# Mutating an antibody Fv against a fungal glutaredoxin domain

The target is a glutaredoxin domain-containing protein from Fungi incertae sedis.

Target sequence: MPVKKLLLDLIQKNSTMVFSKSYCPFCNTAKKALSQHKYDFKALELDLEPNGDKIQAQLQALTGQTTVPNIFINQKHIGGCDALLKKLSLENV

Starting Fv, with heavy chain (HC) and light chain (LC) each numbered sequentially: VH: QVQLQQSGAELMKPGASVKISCKATGYNFTRYYMEWVKQRPGHGLEWIGEIFPFNGDTHYNEKFKGKATFTADKSSNTAYMQLSSLTSEDSAVYYCARRGVDKPPLSFYWGQGTSVTVSS VL: DIKMTQSPSSMYASLGERVTITCKASQDIKKLLNWFQQKPGKSPKTLIYRASNLDDGVPSRFSGSGSGQDYSLTISSLEYEDMGIYYCLQLLKRPFTFGSGTKLEIK

Predicted structure:
Amino acid sequence: MPVKKLLLDLIQKNSTMVFSKSYCPFCNTAKKALSQHKYDFKALELDLEPNGDKIQAQLQALTGQTTVPNIFINQKHIGGCDALLKKLSLENV
Amino acid sequence: QVQLQQSGAELMKPGASVKISCKATGYNFTRYYMEWVKQRPGHGLEWIGEIFPFNGDTHYNEKFKGKATFTADKSSNTAYMQLSSLTSEDSAVYYCARRGVDKPPLSFYWGQGTSVTVSS
Amino acid sequence: DIKMTQSPSSMYASLGERVTITCKASQDIKKLLNWFQQKPGKSPKTLIYRASNLDDGVPSRFSGSGSGQDYSLTISSLEYEDMGIYYCLQLLKRPFTFGSGTKLEIK
Repeated sequence: MPVKKLLLDLIQKNSTMVFSKSYCPFCNTAKKALSQHKYDFKALELDLEPNGDKIQAQLQALTGQTTVPNIFINQKHIGGCDALLKKLSLENV
Repeated sequence: QVQLQQSGAELMKPGASVKISCKATGYNFTRYYMEWVKQRPGHGLEWIGEIFPFNGDTHYNEKFKGKATFTADKSSNTAYMQLSSLTSEDSAVYYCARRGVDKPPLSFYWGQGTSVTVSS
Repeated sequence: DIKMTQSPSSMYASLGERVTITCKASQDIKKLLNWFQQKPGKSPKTLIYRASNLDDGVPSRFSGSGSGQDYSLTISSLEYEDMGIYYCLQLLKRPFTFGSGTKLEIK
């Protein structure tokens, strides 16, 4: 199973990609912030995916980040919720 | 080690407002949803809503919009629920509960409950 | 809203008996279901999280199972301390909704 290929395809195909867990409060905060700033994003809920644990392990290998949300914008790793909120706060113009 | 200490029982008149507190100790207050739950005798448990203390985001059960208002004070690690325009239907035990994220996910840790009695 | 149909509403059982309580959701809830126990005069306590995982300090005679819409809580051998009311709760979609409860009494 090419979990790494799935991961890279999701990042490549989506201008904003959020790796998430459905019950995570910071994941929900990040998604709300993206919506409020009119971002078109895709979310993958790792807790609902059969291979979610393997995908999260590949995210750690790729980015060094062990936590969710794990966010990519234009194929660049942004980080978690705090990094996203900081980026969005700077976009007032 | 986790403890949720709720404020004491309240005897209220119809039409008044009451504010229930839930003081959290033993964990990082800002990282978890705080849930609010109502229990009337014979009516089981009913989810009122939740607050994320990090930023004050709330989700309300539509049945309780306009009735319940959640706030959180990060400096005192205390969540609050205010109930407005009290009627006898509001007589219940009210619980706060912390909803877990990853150790373990979704497990609830419950406060001791706060009894509210609205006199007829 | 996701409706949770819990059964039975009440039951009597003997010590050592195997007890099963069920919850049916109105749609697939993807195992995002908790079981709680409430003993008389006490606040609820989590028994099972995510359908089948035993919470810390919960005796191994408790188990949870199910997927999709259908979930069960089983007590393999009933003890006196198990008397109380049992609730399920779905956590997939807000508003989160409880089952109506099952009162378990020892005869």

All structures and effects on binding described here are computed predictions, not measurements.

## Candidate 1: HC L106A

HC L106, in CDR-H3, rests against the ring of target Y23. The L106A change seems to hurt predicted binding, so the starting Fv remains the parent sequence. Alanine keeps no stable contact with the target. Its single methyl group is probably too short to cover the aromatic surface that leucine reaches.

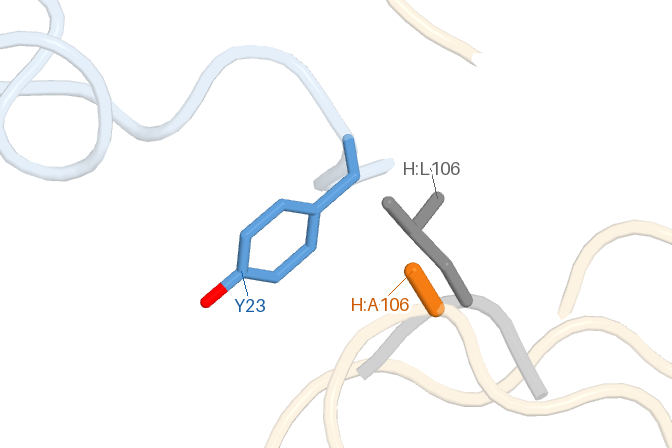
HC L106A beside target Y23, with the old side chain in gray, the new one in orange and the target in blue. Dashes in these pictures mark polar contacts in a single prediction; the text follows the consensus of the predictions, so the two can differ.

## Candidate 2: HC F54V

HC F54, in CDR-H2, lies against target F26. With F54V, predicted binding is much weaker than for the parent sequence. The complex can no longer be modelled reliably, so the new contacts are unknown. A short, branched valine probably cannot replace the broad contact between two aromatic rings.

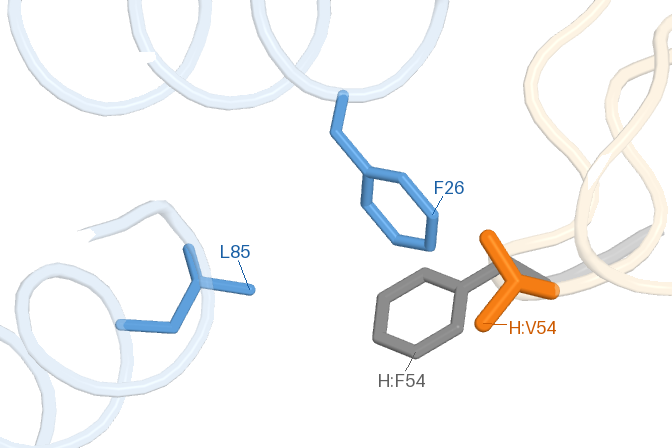
HC F54V overlaid on the parent complex, with target F26 and L85.

## Candidate 3: HC R31K

HC R31, in CDR-H1, also leans on target F26. Predicted affinity is about the same after R31K, and the parent sequence keeps its arginine. Lysine preserves the contact. Both residues carry a positive charge on a long hydrocarbon stem, which may be why either can lie along the ring.

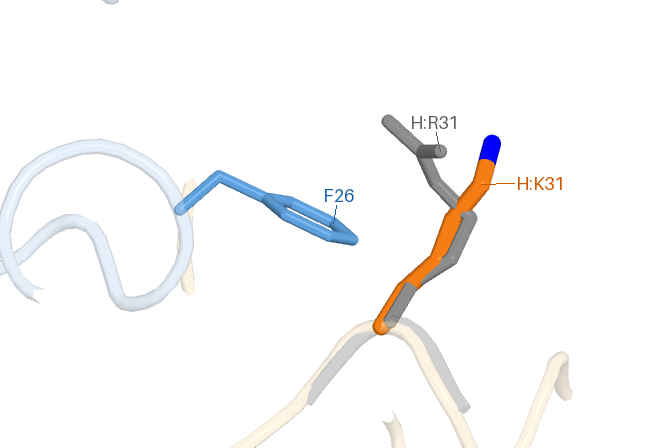
HC R31K with target F26.

## Candidate 4: HC V101I/LC L32F

HC V101, in CDR-H3, sits against target P25, while LC L32, in CDR-L1, only grazes target S22, D47 and L48. The pair is a predicted loss for binding and is dropped.

Isoleucine still meets P25, and phenylalanine presses against Y23, D47 and L48. Elsewhere, HC D57 gains a salt bridge to target K32, but HC H59 loses its hydrogen bond and packing there, and LC K30 leaves target L48. The added bulk may shift the binder, although neither mutation can be blamed alone.

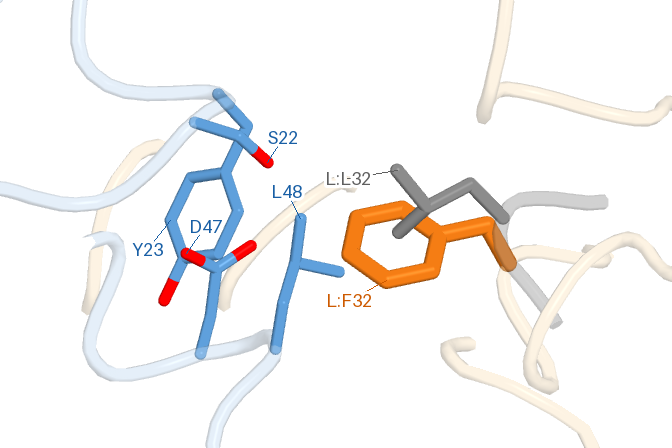
LC L32F with target S22, Y23, D47 and L48.

## Candidate 5: HC P105S/LC R50K

HC P105, in CDR-H3, nestles against target Y23, and LC R50, in CDR-L2, brushes Y23 and target D47. Together the changes seem to hurt modelled binding, and the parent sequence stands.

Serine and lysine each reach Y23 only faintly, and HC H59 no longer rests on target K32. Proline offers a nonpolar ring and stiffens its loop, so losing it is a plausible cause, but the lysine may also contribute.

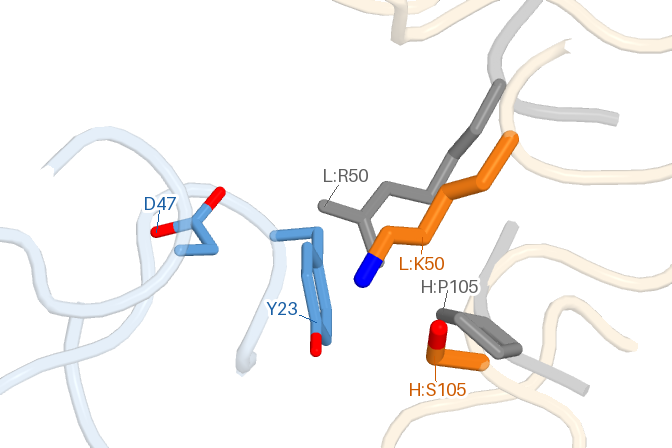
HC P105S/LC R50K with target Y23 and D47.

## Candidate 6: HC F52M/L106V

HC F52, in CDR-H2, spans target P25 and F26, while HC L106 covers target Y23. The prediction for this pair is greatly weakened binding relative to the parent sequence. No dependable binding arrangement emerges. Both replacements are hydrophobic, but methionine lacks a flat ring and valine is shorter than leucine, so shape probably matters at one or both sites.

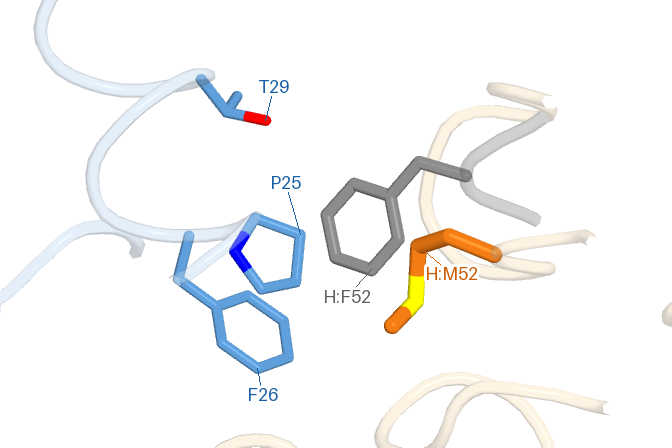
HC F52M with target P25, F26 and T29.

## Candidate 7: HC Y33W

HC Y33, in CDR-H1, lies against target P25 and forms a hydrogen bond with target N28. Predicted affinity falls sharply with Y33W, and the mutation is discarded. The position of the Fv on the target becomes uncertain. Tryptophan is aromatic too, but its double ring may not fit the space, and it lacks the tyrosine hydroxyl.

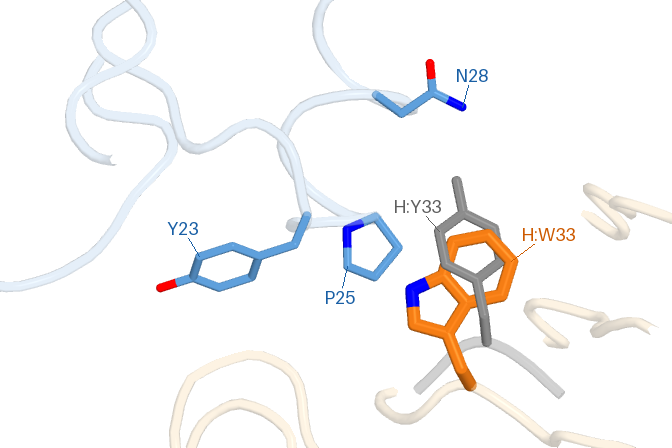
HC Y33W with target Y23, P25 and N28.

## Candidate 8: HC F52G/F54L

The two CDR-H2 phenylalanines share target F26, and HC F52 also covers target P25. F52G/F54L is a large predicted loss for binding, with no trustworthy model of the complex. Glycine removes one side chain entirely, and leucine replaces the other ring with a smaller, nonplanar group. Their effects cannot be separated, but the result fits a need for aromatic cover over F26.

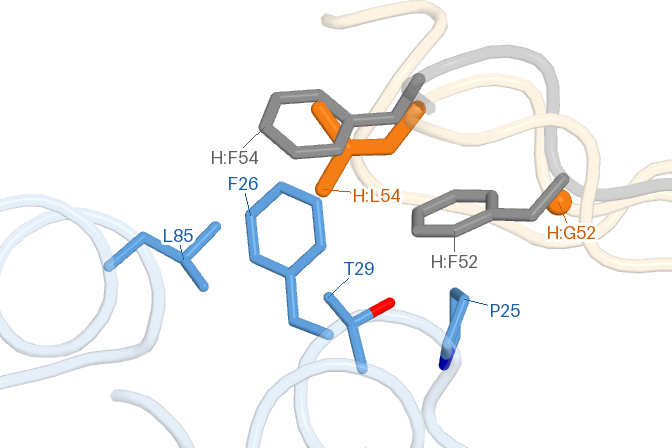
HC F52G/F54L with target P25, F26, T29 and L85.

## Candidate 9: LC K30Y/L92R

LC K30, in CDR-L1, rests on target L48, while LC L92, in CDR-L3, has no persistent target contact. The K30Y/L92R change seems to help predicted binding, and this candidate becomes the parent sequence.

Both new side chains meet L48, which plausibly suits a tyrosine ring and the long stem of arginine. LC L32 now settles against target Y23, and HC D57 forms a salt bridge with target K32. Meanwhile, HC H59 loses its contacts with K32, and HC Y33 loses its hydrogen bond to target N28. Better burial of L48 may outweigh these losses, but the credit belongs to the pair.

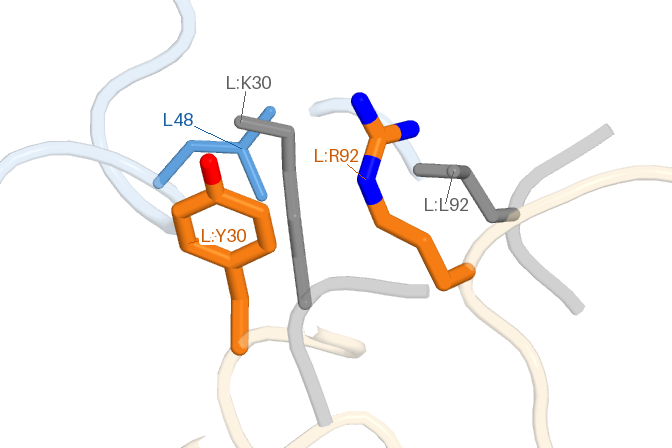
LC K30Y/L92R with target L48.

## Candidate 10: LC R92Y

The newly introduced LC R92 lies along target L48. With R92Y, predicted binding is weaker than for the parent sequence, so arginine stays. Tyrosine also rests on L48, and the contacts therefore do not explain the difference. The flexibility or charge of arginine may matter, although no salt bridge from it appears.

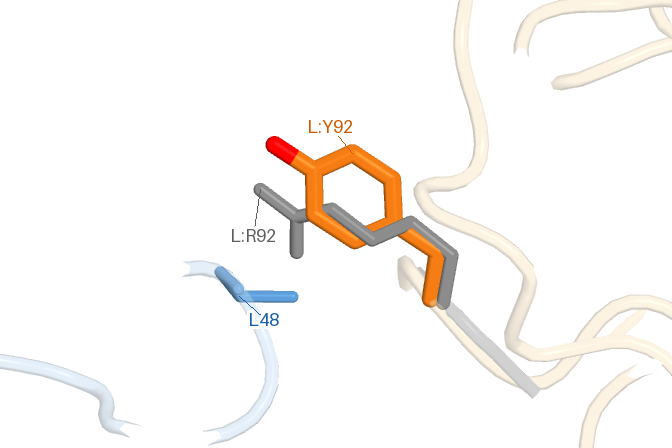
LC R92Y with target L48.

## Candidate 11: HC Y33F/LC L32Y

In the parent sequence, HC Y33 contacts target P25 and LC L32 contacts target Y23. Computed affinity is greatly diminished by this pair, and the complex cannot be placed with confidence.

One mutation removes a hydroxyl, while the other adds a bulky ring. The parent already lacks the hydrogen bond from HC Y33 to target N28, so losing that bond is not the explanation. Crowding near Y23 is possible, but neither mutation is tested alone.

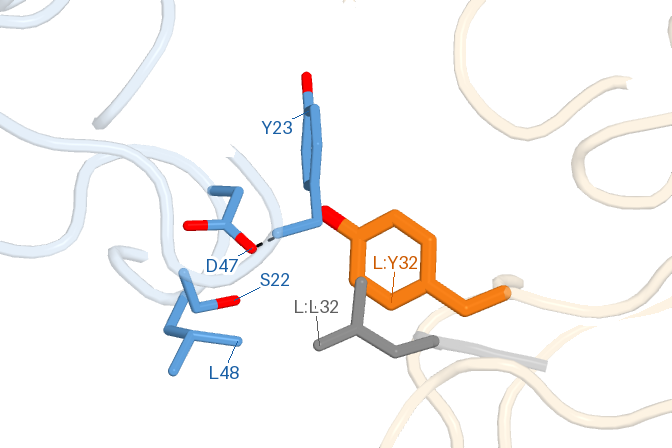
LC L32Y with target S22, Y23, D47 and L48.

## Candidate 12: HC N55Y/R99V

HC N55, in CDR-H2, just reaches target T29, and HC R99, in CDR-H3, donates a hydrogen bond to the backbone of target Y23. N55Y/R99V is a predicted loss for binding and is not carried forward.

The new tyrosine spreads across target F26, T29, C81 and L85, while valine makes no lasting contact. HC Y33 regains its hydrogen bond to target N28. HC D57 trades its salt bridge with target K32 for a hydrogen bond and packing at T29. HC F54 leaves L85, and LC L32 leaves Y23. Either the missing backbone bond or the rearrangement around the tyrosine could outweigh the new packing.

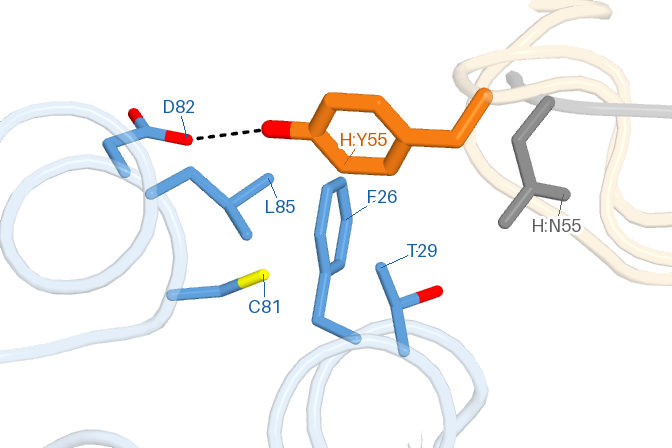
HC N55Y with target F26, T29, C81, D82 and L85.

## Candidate 13: HC T30S

HC T30, in CDR-H1, makes only glancing contact with target F26. The T30S change seems to do little to predicted binding, and the parent sequence is retained. Serine has no consistent contact with the target, which suggests that the threonine methyl group contributes little at this edge of the interface.

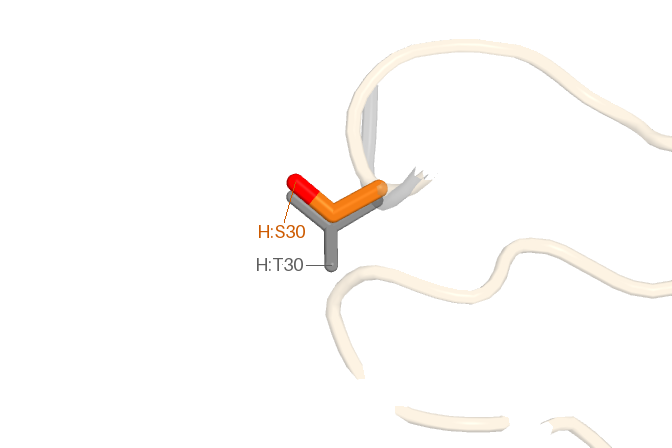
HC T30S, with no target residue near enough to be drawn.

## Candidate 14: LC R50H

LC R50 skims target Y23 and D47. With R50H, predicted binding improves, and this candidate becomes the parent sequence.

Histidine makes no sustained target contact, so the contacts do not explain the gain. A shorter, mostly neutral side chain may be easier to accommodate beside the interface than a long, charged one. Candidate 5 cannot test this idea, because its lysine comes with a second mutation.

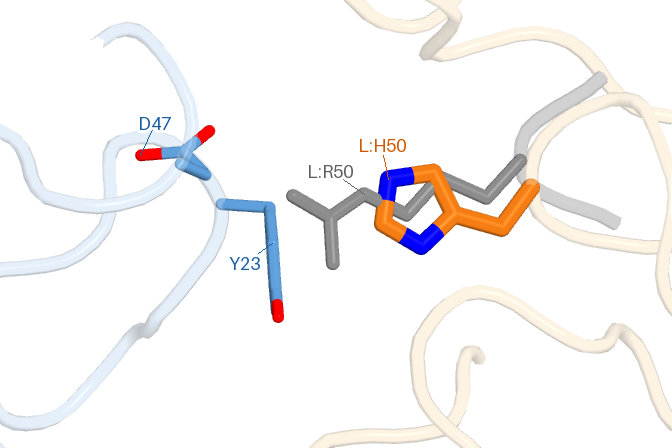
LC R50H with target Y23 and D47.

## Candidate 15: HC N55D/LC L32M

HC N55 lies at the fringe of target T29, and LC L32 sits against target Y23. Predicted affinity drops far below that of the parent sequence, which is kept. The modelled complex is too uncertain to show new contacts. Aspartate brings a negative charge near a largely nonpolar patch, and flexible methionine may fit Y23 less well than leucine. Either could be responsible.

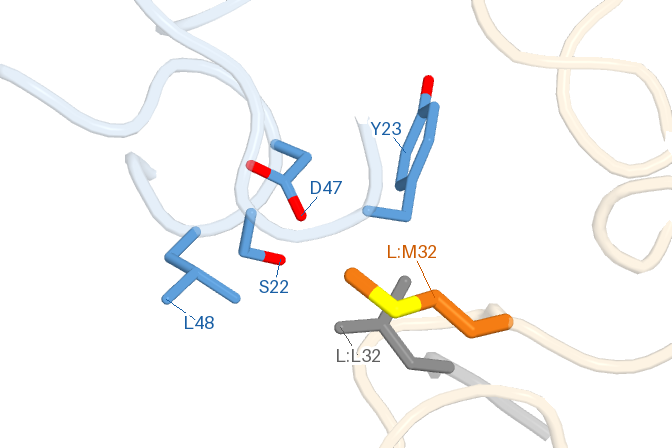
LC L32M with target S22, Y23, D47 and L48.

## Candidate 16: HC L106H/LC L32E

HC L106 and LC L32 both contact target Y23. Replacing them with histidine and glutamate is a large predicted loss for binding, and no credible docked arrangement remains. The pair puts polar groups where two leucines shield an aromatic ring, and glutamate may also be repelled by nearby target D47. Their separate contributions are unknown.

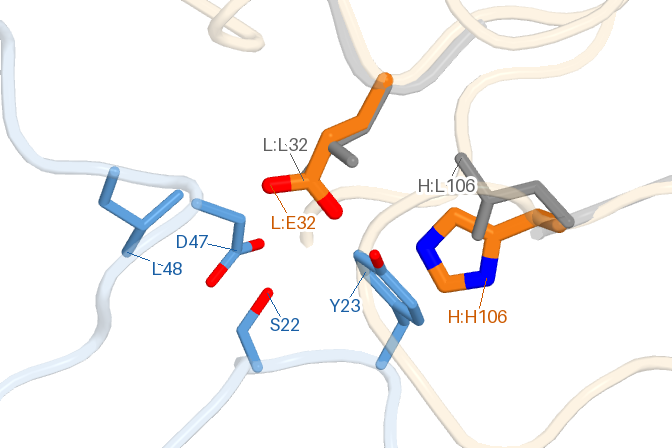
HC L106H/LC L32E overlaid on the parent complex, with target S22, Y23, D47 and L48.

## The resulting design

Candidate 14 is the best design overall. It carries LC K30Y/R50H/L92R with an unchanged heavy chain, has a confidently modelled interface, and is predicted to bind far better than the starting Fv.

Final sequence: VH: QVQLQQSGAELMKPGASVKISCKATGYNFTRYYMEWVKQRPGHGLEWIGEIFPFNGDTHYNEKFKGKATFTADKSSNTAYMQLSSLTSEDSAVYYCARRGVDKPPLSFYWGQGTSVTVSS VL: DIKMTQSPSSMYASLGERVTITCKASQDIYKLLNWFQQKPGKSPKTLIYHASNLDDGVPSRFSGSGSGQDYSLTISSLEYEDMGIYYCLQLRKRPFTFGSGTKLEIK

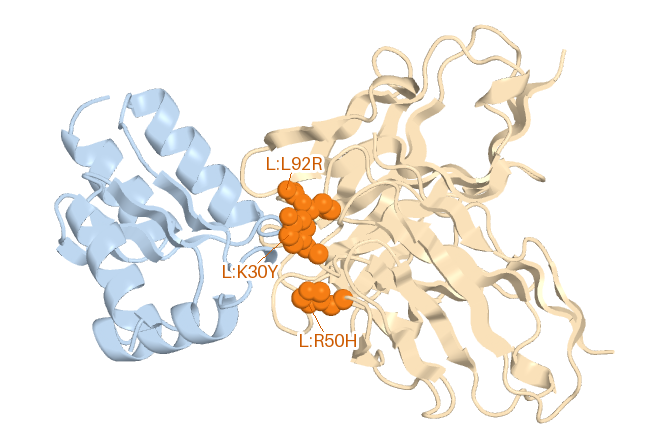
The final complex, with the target in pale blue, the binder in pale orange and the mutated side chains as orange spheres.

## What this target wants from a binder

The predictions favor aromatic cover over target P25 and F26, supplied by HC Y33, F52 and F54, with F54 also reaching target L85. HC V101 adds a small hydrophobic contact at P25, and either arginine or lysine serves at HC 31 beside F26.

Around target Y23, they favor the compact nonpolar side chains of HC P105, HC L106 and LC L32, with HC R99 bonding to the backbone. Target L48 is best served by LC Y30 and R92 together. Acidic HC D57 pairs with target K32, although its contribution is not tested directly. At LC 50, histidine is favored over arginine despite making no stable contact.

The predictions argue against shortening HC F54 or L106, enlarging HC Y33 to tryptophan, and placing tyrosine at LC 92. Every candidate that replaces HC F52, R99, P105 or LC L32 also fares worse, though always alongside another mutation. Added contacts alone are a poor guide, since the rings tried at LC 32 and HC 55 can touch more of the target in candidates whose predicted binding still declines.